The target is a Uma2 family endonuclease from Eubacteriales.

Target sequence: MHQTILLELSSYLNSYVKSKKGPCKVFPTPFDVKLDDHPLLIVQPDIMIVCDTFKLDGKRCNGAPDFIIEIVSPNNSSDDYIKKLYYYKKYGVREYWIVDPNRRTVSVSYFERDMISIPYTFSSTIKVNIYNDLYVDFKEIEQMLTS

Starting minibinder: MNENEVFPDGYSVEEMAKIFKQALDDPAAAKKVVDAYRKSGVSQESMEEAARMVLKEEAPELFLNPDQVEFFSRVLADDPLEFKKYLGMYLASQ

Modelled complex:
Amino acid sequence: MHQTILLELSSYLNSYVKSKKGPCKVFPTPFDVKLDDHPLLIVQPDIMIVCDTFKLDGKRCNGAPDFIIEIVSPNNSSDDYIKKLYYYKKYGVREYWIVDPNRRTVSVSYFERDMISIPYTFSSTIKVNIYNDLYVDFKEIEQMLTS
Amino acid sequence: MNENEVFPDGYSVEEMAKIFKQALDDPAAAKKVVDAYRKSGVSQESMEEAARMVLKEEAPELFLNPDQVEFFSRVLADDPLEFKKYLGMYLASQ
């Protein structure tokens, strides 16, 4: 379930980013992101978009990605994602999604507009707010989970 | 903590904890206290330790998980307005 959503979302986002021929790159896990040195704070987002390629040194992303998706694993989800919500906002991530396959929910945070944890379901088509014309249809994602 | 203990930067542990405790009921007042301490030169380490002592009284259940104590001490020390929001999210998720 987690890997299926990871693959589908990563592929969809990558196709969009490539179609725009801009600087943005999509990375699925594993790929390290260093958010701070004091204390050292390294995360591995499930999916991220990085548009400032100066942050990429061939080893890790040094600084905040523009967009992060975390896909919930059962039984250890809520306190880790709350910590990530705080740190991602603090260190300058622009948009953060929490995708919960078991609850069939998506929580969207777009920090530039103080939109924090806006709830959606898998019946939604959800705008990726850092882009003008990118939408993710979670009905299609849900159909793949049941196939 | 012992009475009259001071942090390495010379600030009273007891006094800082009392101010944090009083400010928790009013997050906007708490932010002003945090800002004033930083302006007067209080270290991040002293702020986090004072926050930890307040959490010991106000949210002792966090001490069952040292990683949660460390996180919420840091959030309270950084920004009391954010602290109440994040603590509320955490408690609702339990």
């Amino acid at each position: 379930m987690h890997q299926t959503i990871l693959l589908e979302l990563s592929s969809y986002l990558n196709s969009y980013v490539k179609s725009k021929k801009g600087p943005c790159k999509v990375f699925p896990t594993p790929f390290d992101v260093k958010l701070d040195d004091h204390p050292l704070l390294i995360v591995q987002p499930d999916i991220m978009i990085v548009c400032d390629t100066f942050k990429l040194d061939g080893k890790r992303c040094n600084g905040a990605p523009d967009f992060i998706i975390e896909i919930v694993s059962p039984n250890n989800s809520s306190d880790d994602y709350i910590k990530k919500l705080y740190y991602y906002k603090k260190y300058g991530v622009r948009e953060y999604w929490i995708v919960d396959p078991n609850r069939r929910t998506v929580s969207v945070s777009y920090f530039e507009r103080d939109m924090i944890s806006i709830p959606y379901t898998f019946s939604s088509t959800i705008k990726v707010n850092i882009y003008n014309d990118l939408y993710v249809d979670f009905k299609e994602i849900e159909q793949m989970l049941t196939s | 903590m012992n009475e009259n203990e001071v942090f390495p930067d010379g600030y009273s542990v007891e006094e800082m904890a009392k101010i944090f405790k009083q400010a928790l009921d009013d997050p906007a007042a708490a932010k002003k206290v945090v800002d004033a301490y930083r302006k007067s030169g209080v270290s991040q380490e002293s702020m986090e330790e004072a926050a930890r002592m307040v959490l010991k009284e106000e949210a002792p259940e966090l001490f069952l998980n040292p990683d949660q104590v460390e996180f919420f001490s840091r959030v309270l020390a950084d920004d009391p307005l954010e602290f109440k929001k994040y603590l509320g999210m955490y408690l609702a998720s339990q």

Every structure and every effect on binding described here is a computational prediction, not a measurement.

The first variant combines Glu82→Arg, Tyr86→His and Ser93→Thr in the binder and ranks far lower than the starting sequence. Originally, these helix 5 residues form a salt bridge with target Lys89, lie against target Leu85 and Tyr86, and hydrogen-bond to target Ser78, respectively. The variant has no reliable binding mode. Arginine may repel the lysine, but its effect is not isolated.

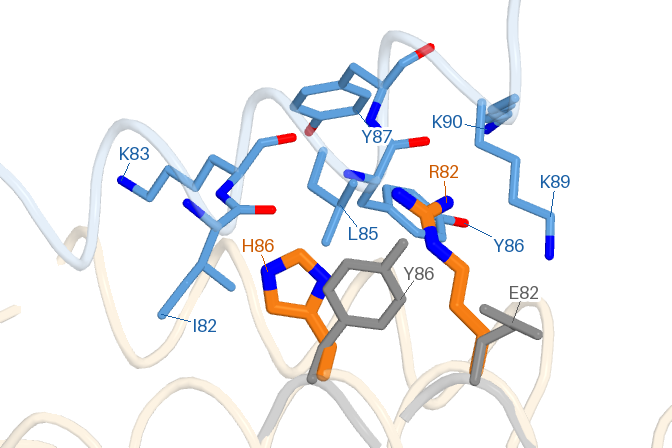
Glu82→Arg and Tyr86→His overlaid on the parent pose near target Leu85, Tyr86 and Lys89, with old side chains gray, new ones orange and target residues blue. Dashes in these pictures mark polar contacts in a single prediction; a bond that most other predictions lack is treated as absent in the text.

With Val75→Tyr, Asp78→Leu and Tyr86→Thr, the binder greatly underperforms the parent sequence in silico. In helix 4, Val75 and Asp78 both meet target Tyr86, and the aspartate also pairs with target Lys90. Leucine cannot make polar contacts, and threonine offers less surface than tyrosine. Either could matter, but the variant cannot be placed with confidence.

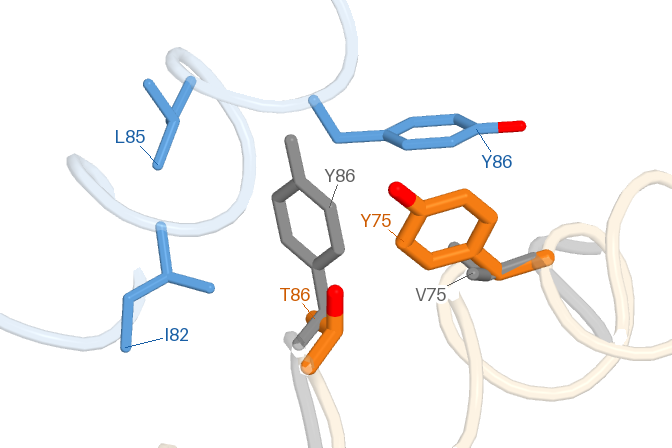
Tyr86→Thr and Val75→Tyr on the parent pose, beside target Ile82, Leu85 and Tyr86.

Phe71→Asn with Glu82→Asp is far inferior by the score. Binder Phe71, in helix 4, nestles among target Lys83, Tyr86 and Tyr87. A small amide would probably cover this aromatic patch poorly, and aspartate has less reach toward target Lys89, though no dependable pose emerges to confirm either idea.

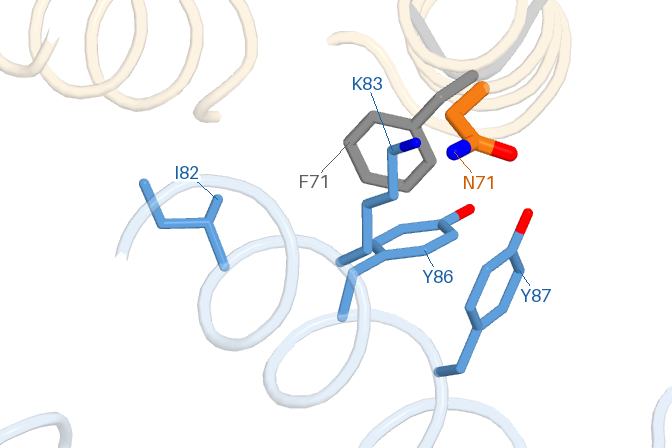
Phe71→Asn on the parent pose, among target Ile82, Lys83, Tyr86 and Tyr87.

Phe71→Ser, Met89→Val and Gln94→Met together rank far lower, leaving the binding mode uncertain. Besides removing the ring, they shorten the helix 5 side chain that covers target Ile82 and Leu85. The terminal Gln94 only grazes target Ser78, so lost hydrophobic packing seems the likelier cause.

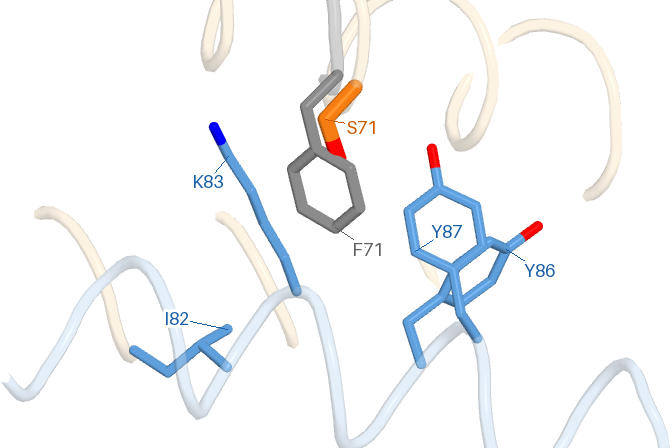
Phe71→Ser on the parent pose, facing target Lys83, Tyr86 and Tyr87.

Under Phe71→Ile, Glu82→Gln and Tyr86→Glu, the modelled interface deteriorates severely, and no convincing complex results. Isoleucine is hydrophobic but lacks a flat face, glutamine removes the charge opposite target Lys89, and glutamate would bring one toward nonpolar target Leu85. Their effects cannot be separated. The starting design remains the parent sequence.

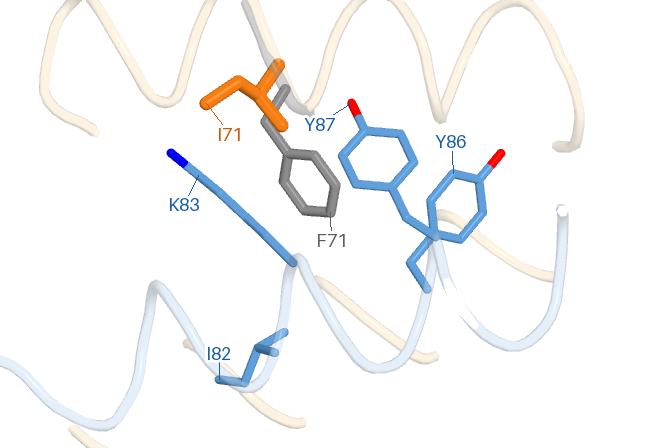
Phe71→Ile on the parent pose, near target Lys83, Tyr86 and Tyr87.

The single substitution Tyr90→His ranks higher and is carried forward. Where the helix 5 tyrosine merely rests against target Asp79, histidine hydrogen-bonds to it. A compact ring bearing a donor appears to suit this carboxylate better than aromatic bulk.

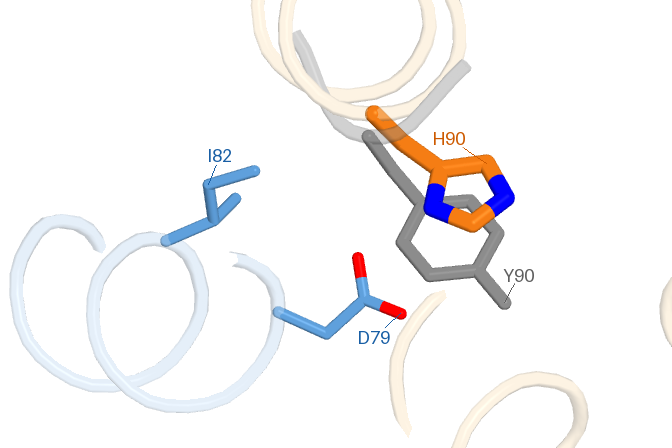
Tyr90→His beside target Asp79 and Ile82.

A variant bearing Asp78→Glu, Tyr86→Leu and Gln94→Arg underperforms the new parent sequence in silico. Glu78 keeps the salt bridge to target Lys90 but loses the hydrogen bond to target Tyr86. Leu86 still touches target Ile82 and Tyr86, giving up target Leu85 and a hydrogen bond to the target Tyr86 backbone. Arg94 finds no lasting partner. A new hydrogen bond from binder Gln68 to target Asp80 apparently does not compensate.

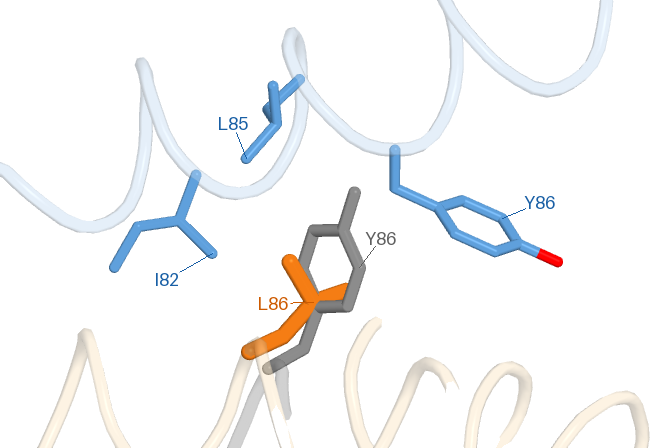
Tyr86→Leu against target Ile82, Leu85 and Tyr86.

Glu82→Ile alone is inferior by the score. Both side chains contact target Tyr86, but only glutamate pairs with target Lys89. In this background the salt bridge disappears with nothing in its place, which probably explains the decline.

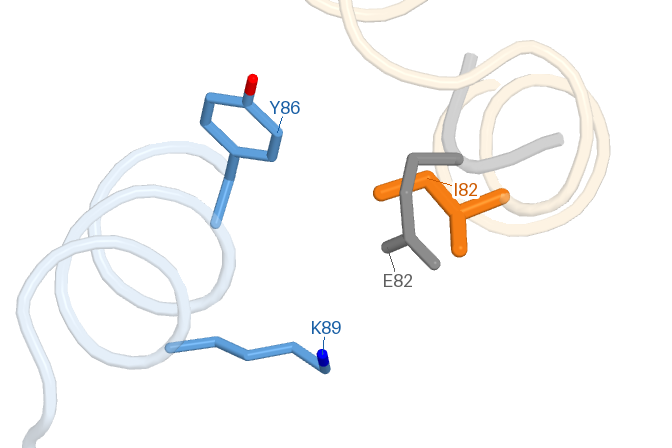
Glu82→Ile next to target Tyr86 and Lys89.

Pairing Tyr86→Phe with Met89→Lys gives a variant that ranks far lower. Phenylalanine loses the hydrogen bond to the target backbone, and both positions let go of target Ile82. Hydrogen bonds from binder Arg74, His90 and Ser93 to target Tyr87, Asp79 and Ser78, respectively, also vanish. A charge beside target Leu85 may unsettle the interface, although the missing hydroxyl could contribute.

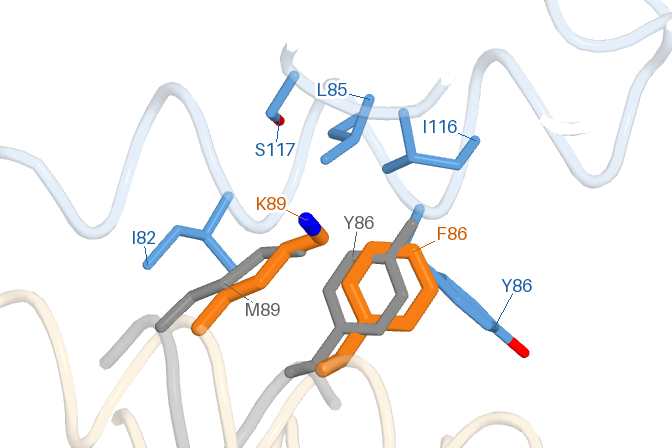
Tyr86→Phe and Met89→Lys near target Ile82, Leu85 and Tyr86.

Pro8→Glu with Tyr86→Leu outperforms the parent sequence in silico, and both are retained. Leucine again meets target Ile82 and Tyr86, while binder Met89 loses touch with target Ile82. Loop position 8 has no persistent target contact before or after. The contacts do not explain the gain, but leucine is evidently acceptable in this combination.

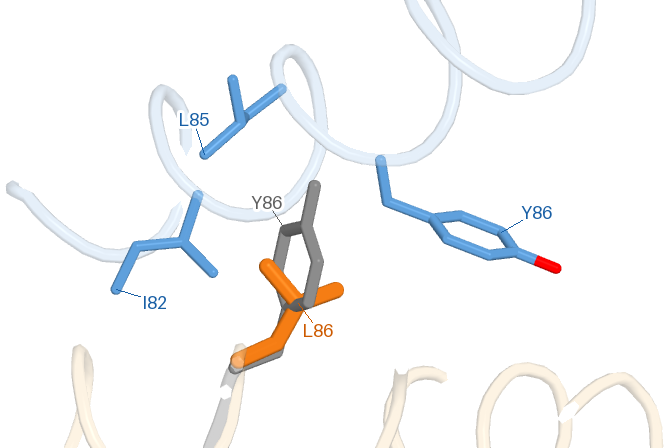
Tyr86→Leu with target Ile82, Leu85 and Tyr86.

When Gln68→Arg and Val75→Trp are introduced, the modelled interface deteriorates sharply. In the parent's helix 4, Gln68 hydrogen-bonds to target Asp79 and Val75 abuts target Tyr86. Both replacements are larger, so crowding is plausible, but the variant yields no trustworthy pose.

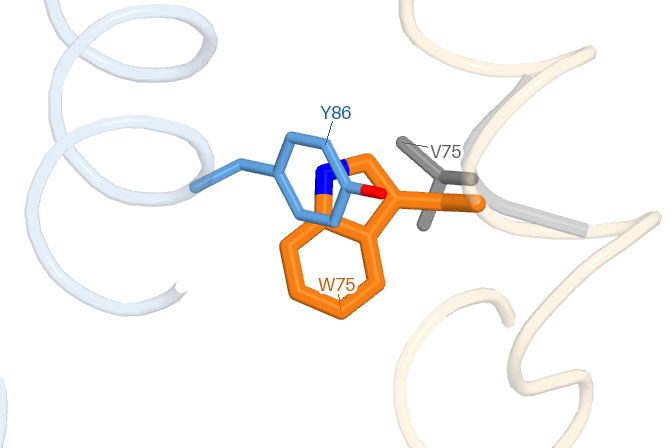
Val75→Trp on the parent pose, opposite target Tyr86.

Gln68→Asn with Glu82→Ile is superior by the score and becomes the parent sequence. Asn68 only brushes target Asp79, while the new isoleucine lies against target Tyr86 and Lys89. Binder Lys85 no longer sits near the like charge of target Lys89 and meets target Ile116, and binder Met89 gains target Ile82 and Ser117. This repacking may repay the lost salt bridge. Since Glu82→Ile alone ranks lower in an earlier parent, its value seems to depend on context.

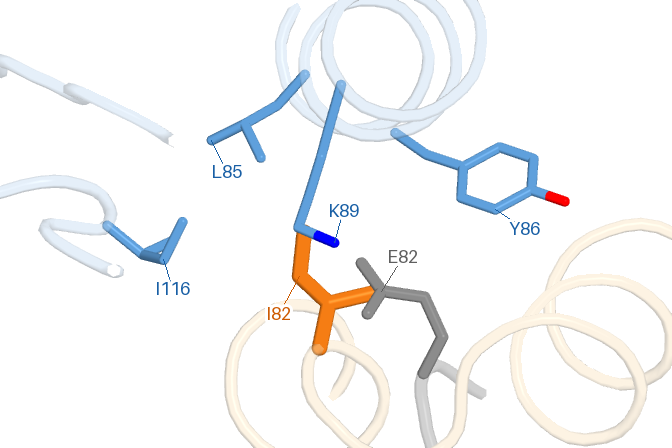
Glu82→Ile among target Leu85, Tyr86, Lys89 and Ile116.

Val33→Ala, Ser40→Glu and Phe63→Lys together rank higher and are all kept. Positions 33 and 40 lie in helix 2 and position 63 in a loop, and none steadily engages the target. A salt bridge appears between binder Asp67 and target Lys83, suggesting an indirect benefit that cannot be assigned to one substitution.

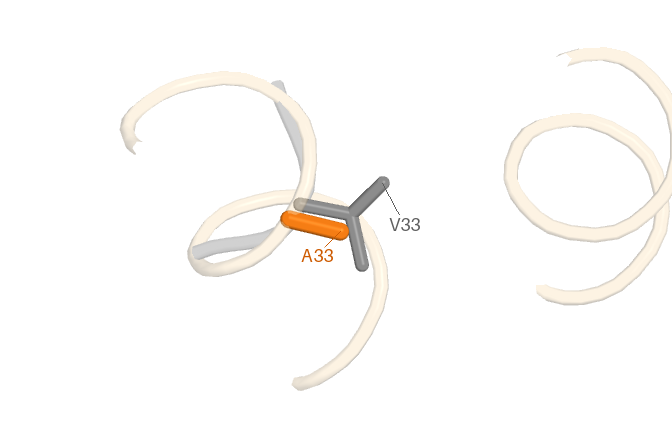
Val33→Ala, with the old binder overlaid on the new pose and no target residue near enough to draw.

With Ile82→Trp and Leu86→Trp, the binder underperforms in silico by a wide margin. The parent's isoleucine contacts target Lys89, and its leucine spans target Ile82, Leu85 and Tyr86. In the variant the pose shifts: Trp82 meets target Ile82 and Tyr86, while Trp86 scarcely reaches target Ile82. Binder Asp78 regains target Lys90, but the Asp67 salt bridge and the hydrogen bonds to target Tyr86 and Tyr87 are lost. Two indoles are probably too bulky here.

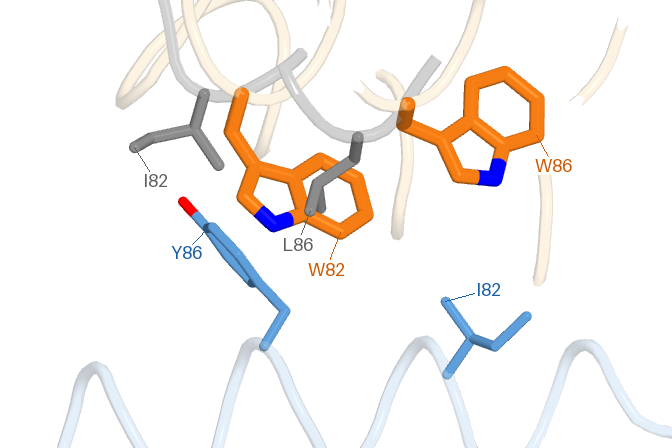
Ile82→Trp and Leu86→Trp near target Ile82 and Tyr86, with the old binder overlaid on the new pose.

Met89→Ser ranks lower. Methionine reaches target Ile82, Leu85 and Ser117, whereas serine keeps only the first. Although binder Ser93 recovers its hydrogen bond to target Ser78, the long nonpolar side chain appears to be worth more.

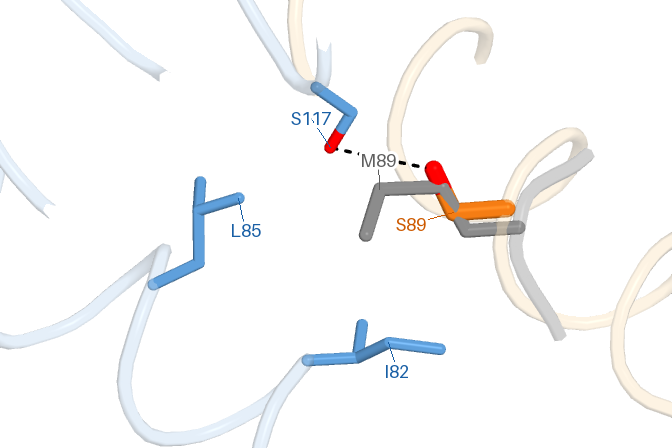
Met89→Ser beside target Ile82, Leu85 and Ser117.

The combination Leu86→Glu, Met89→Val and Gln94→Ile is far inferior by the score, with no well-defined binding mode. The parent's Leu86 and Met89 jointly cover target Ile82 and Leu85, while Gln94 only skims target Asp79. Adding charge and shortening reach over the hydrophobic patch is a likely cause.

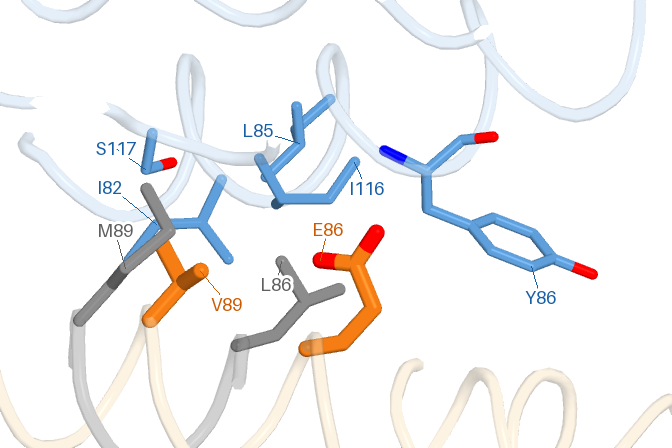
Met89→Val and Leu86→Glu on the parent pose, near target Ile82, Leu85 and Tyr86.

The best design overall carries Pro8→Glu, Val33→Ala, Ser40→Glu, Phe63→Lys, Gln68→Asn, Glu82→Ile, Tyr86→Leu and Tyr90→His. It ranks far higher than the start, and its interface is predicted with confidence.

Final sequence: MNENEVFEDGYSVEEMAKIFKQALDDPAAAKKAVDAYRKEGVSQESMEEAARMVLKEEAPELKLNPDNVEFFSRVLADDPLIFKKLLGMHLASQ

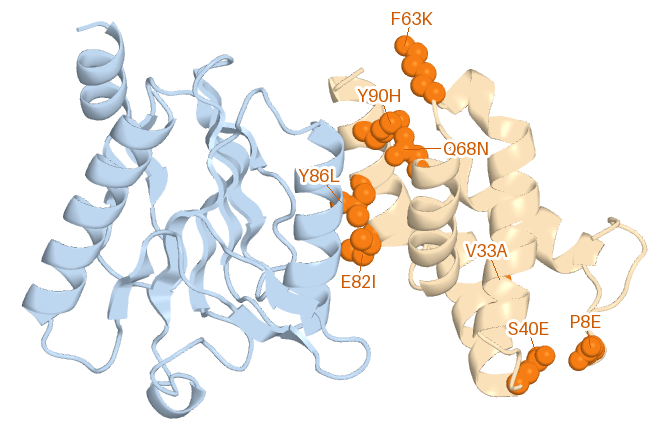
The final complex, with the target pale blue, the binder pale orange and side chains that differ from the start as orange spheres.

The predictions favor a binder whose helices 4 and 5 lay a hydrophobic core against the target helix bearing Ile82, Leu85, Tyr86 and Tyr87. That core has an aromatic Phe71, a small Val75, a medium-sized Leu86 and a long Met89, though only the methionine is tested by a lone substitution. Binder position 82 faces target Lys89 and can use either a salt-bridging glutamate or, in a suitable background, isoleucine.

Around the core, the predictions favor matched polar partners. In the final model, binder His90 and Asn68 hydrogen-bond to target Asp79, and Asp67 pairs with target Lys83. Binder Arg74, Asp78 and Lys85 hydrogen-bond to target Tyr87, Tyr86 and the Ile116 backbone, respectively. Histidine at 90 has the most direct support.

The predictions disfavor shortening Met89. On the less certain evidence of combined substitutions, they also disfavor removing the Phe71 ring, placing charge at binder position 86 or 89, setting arginine opposite target Lys89, and introducing large aromatics at binder position 75 or tryptophans at 82 and 86.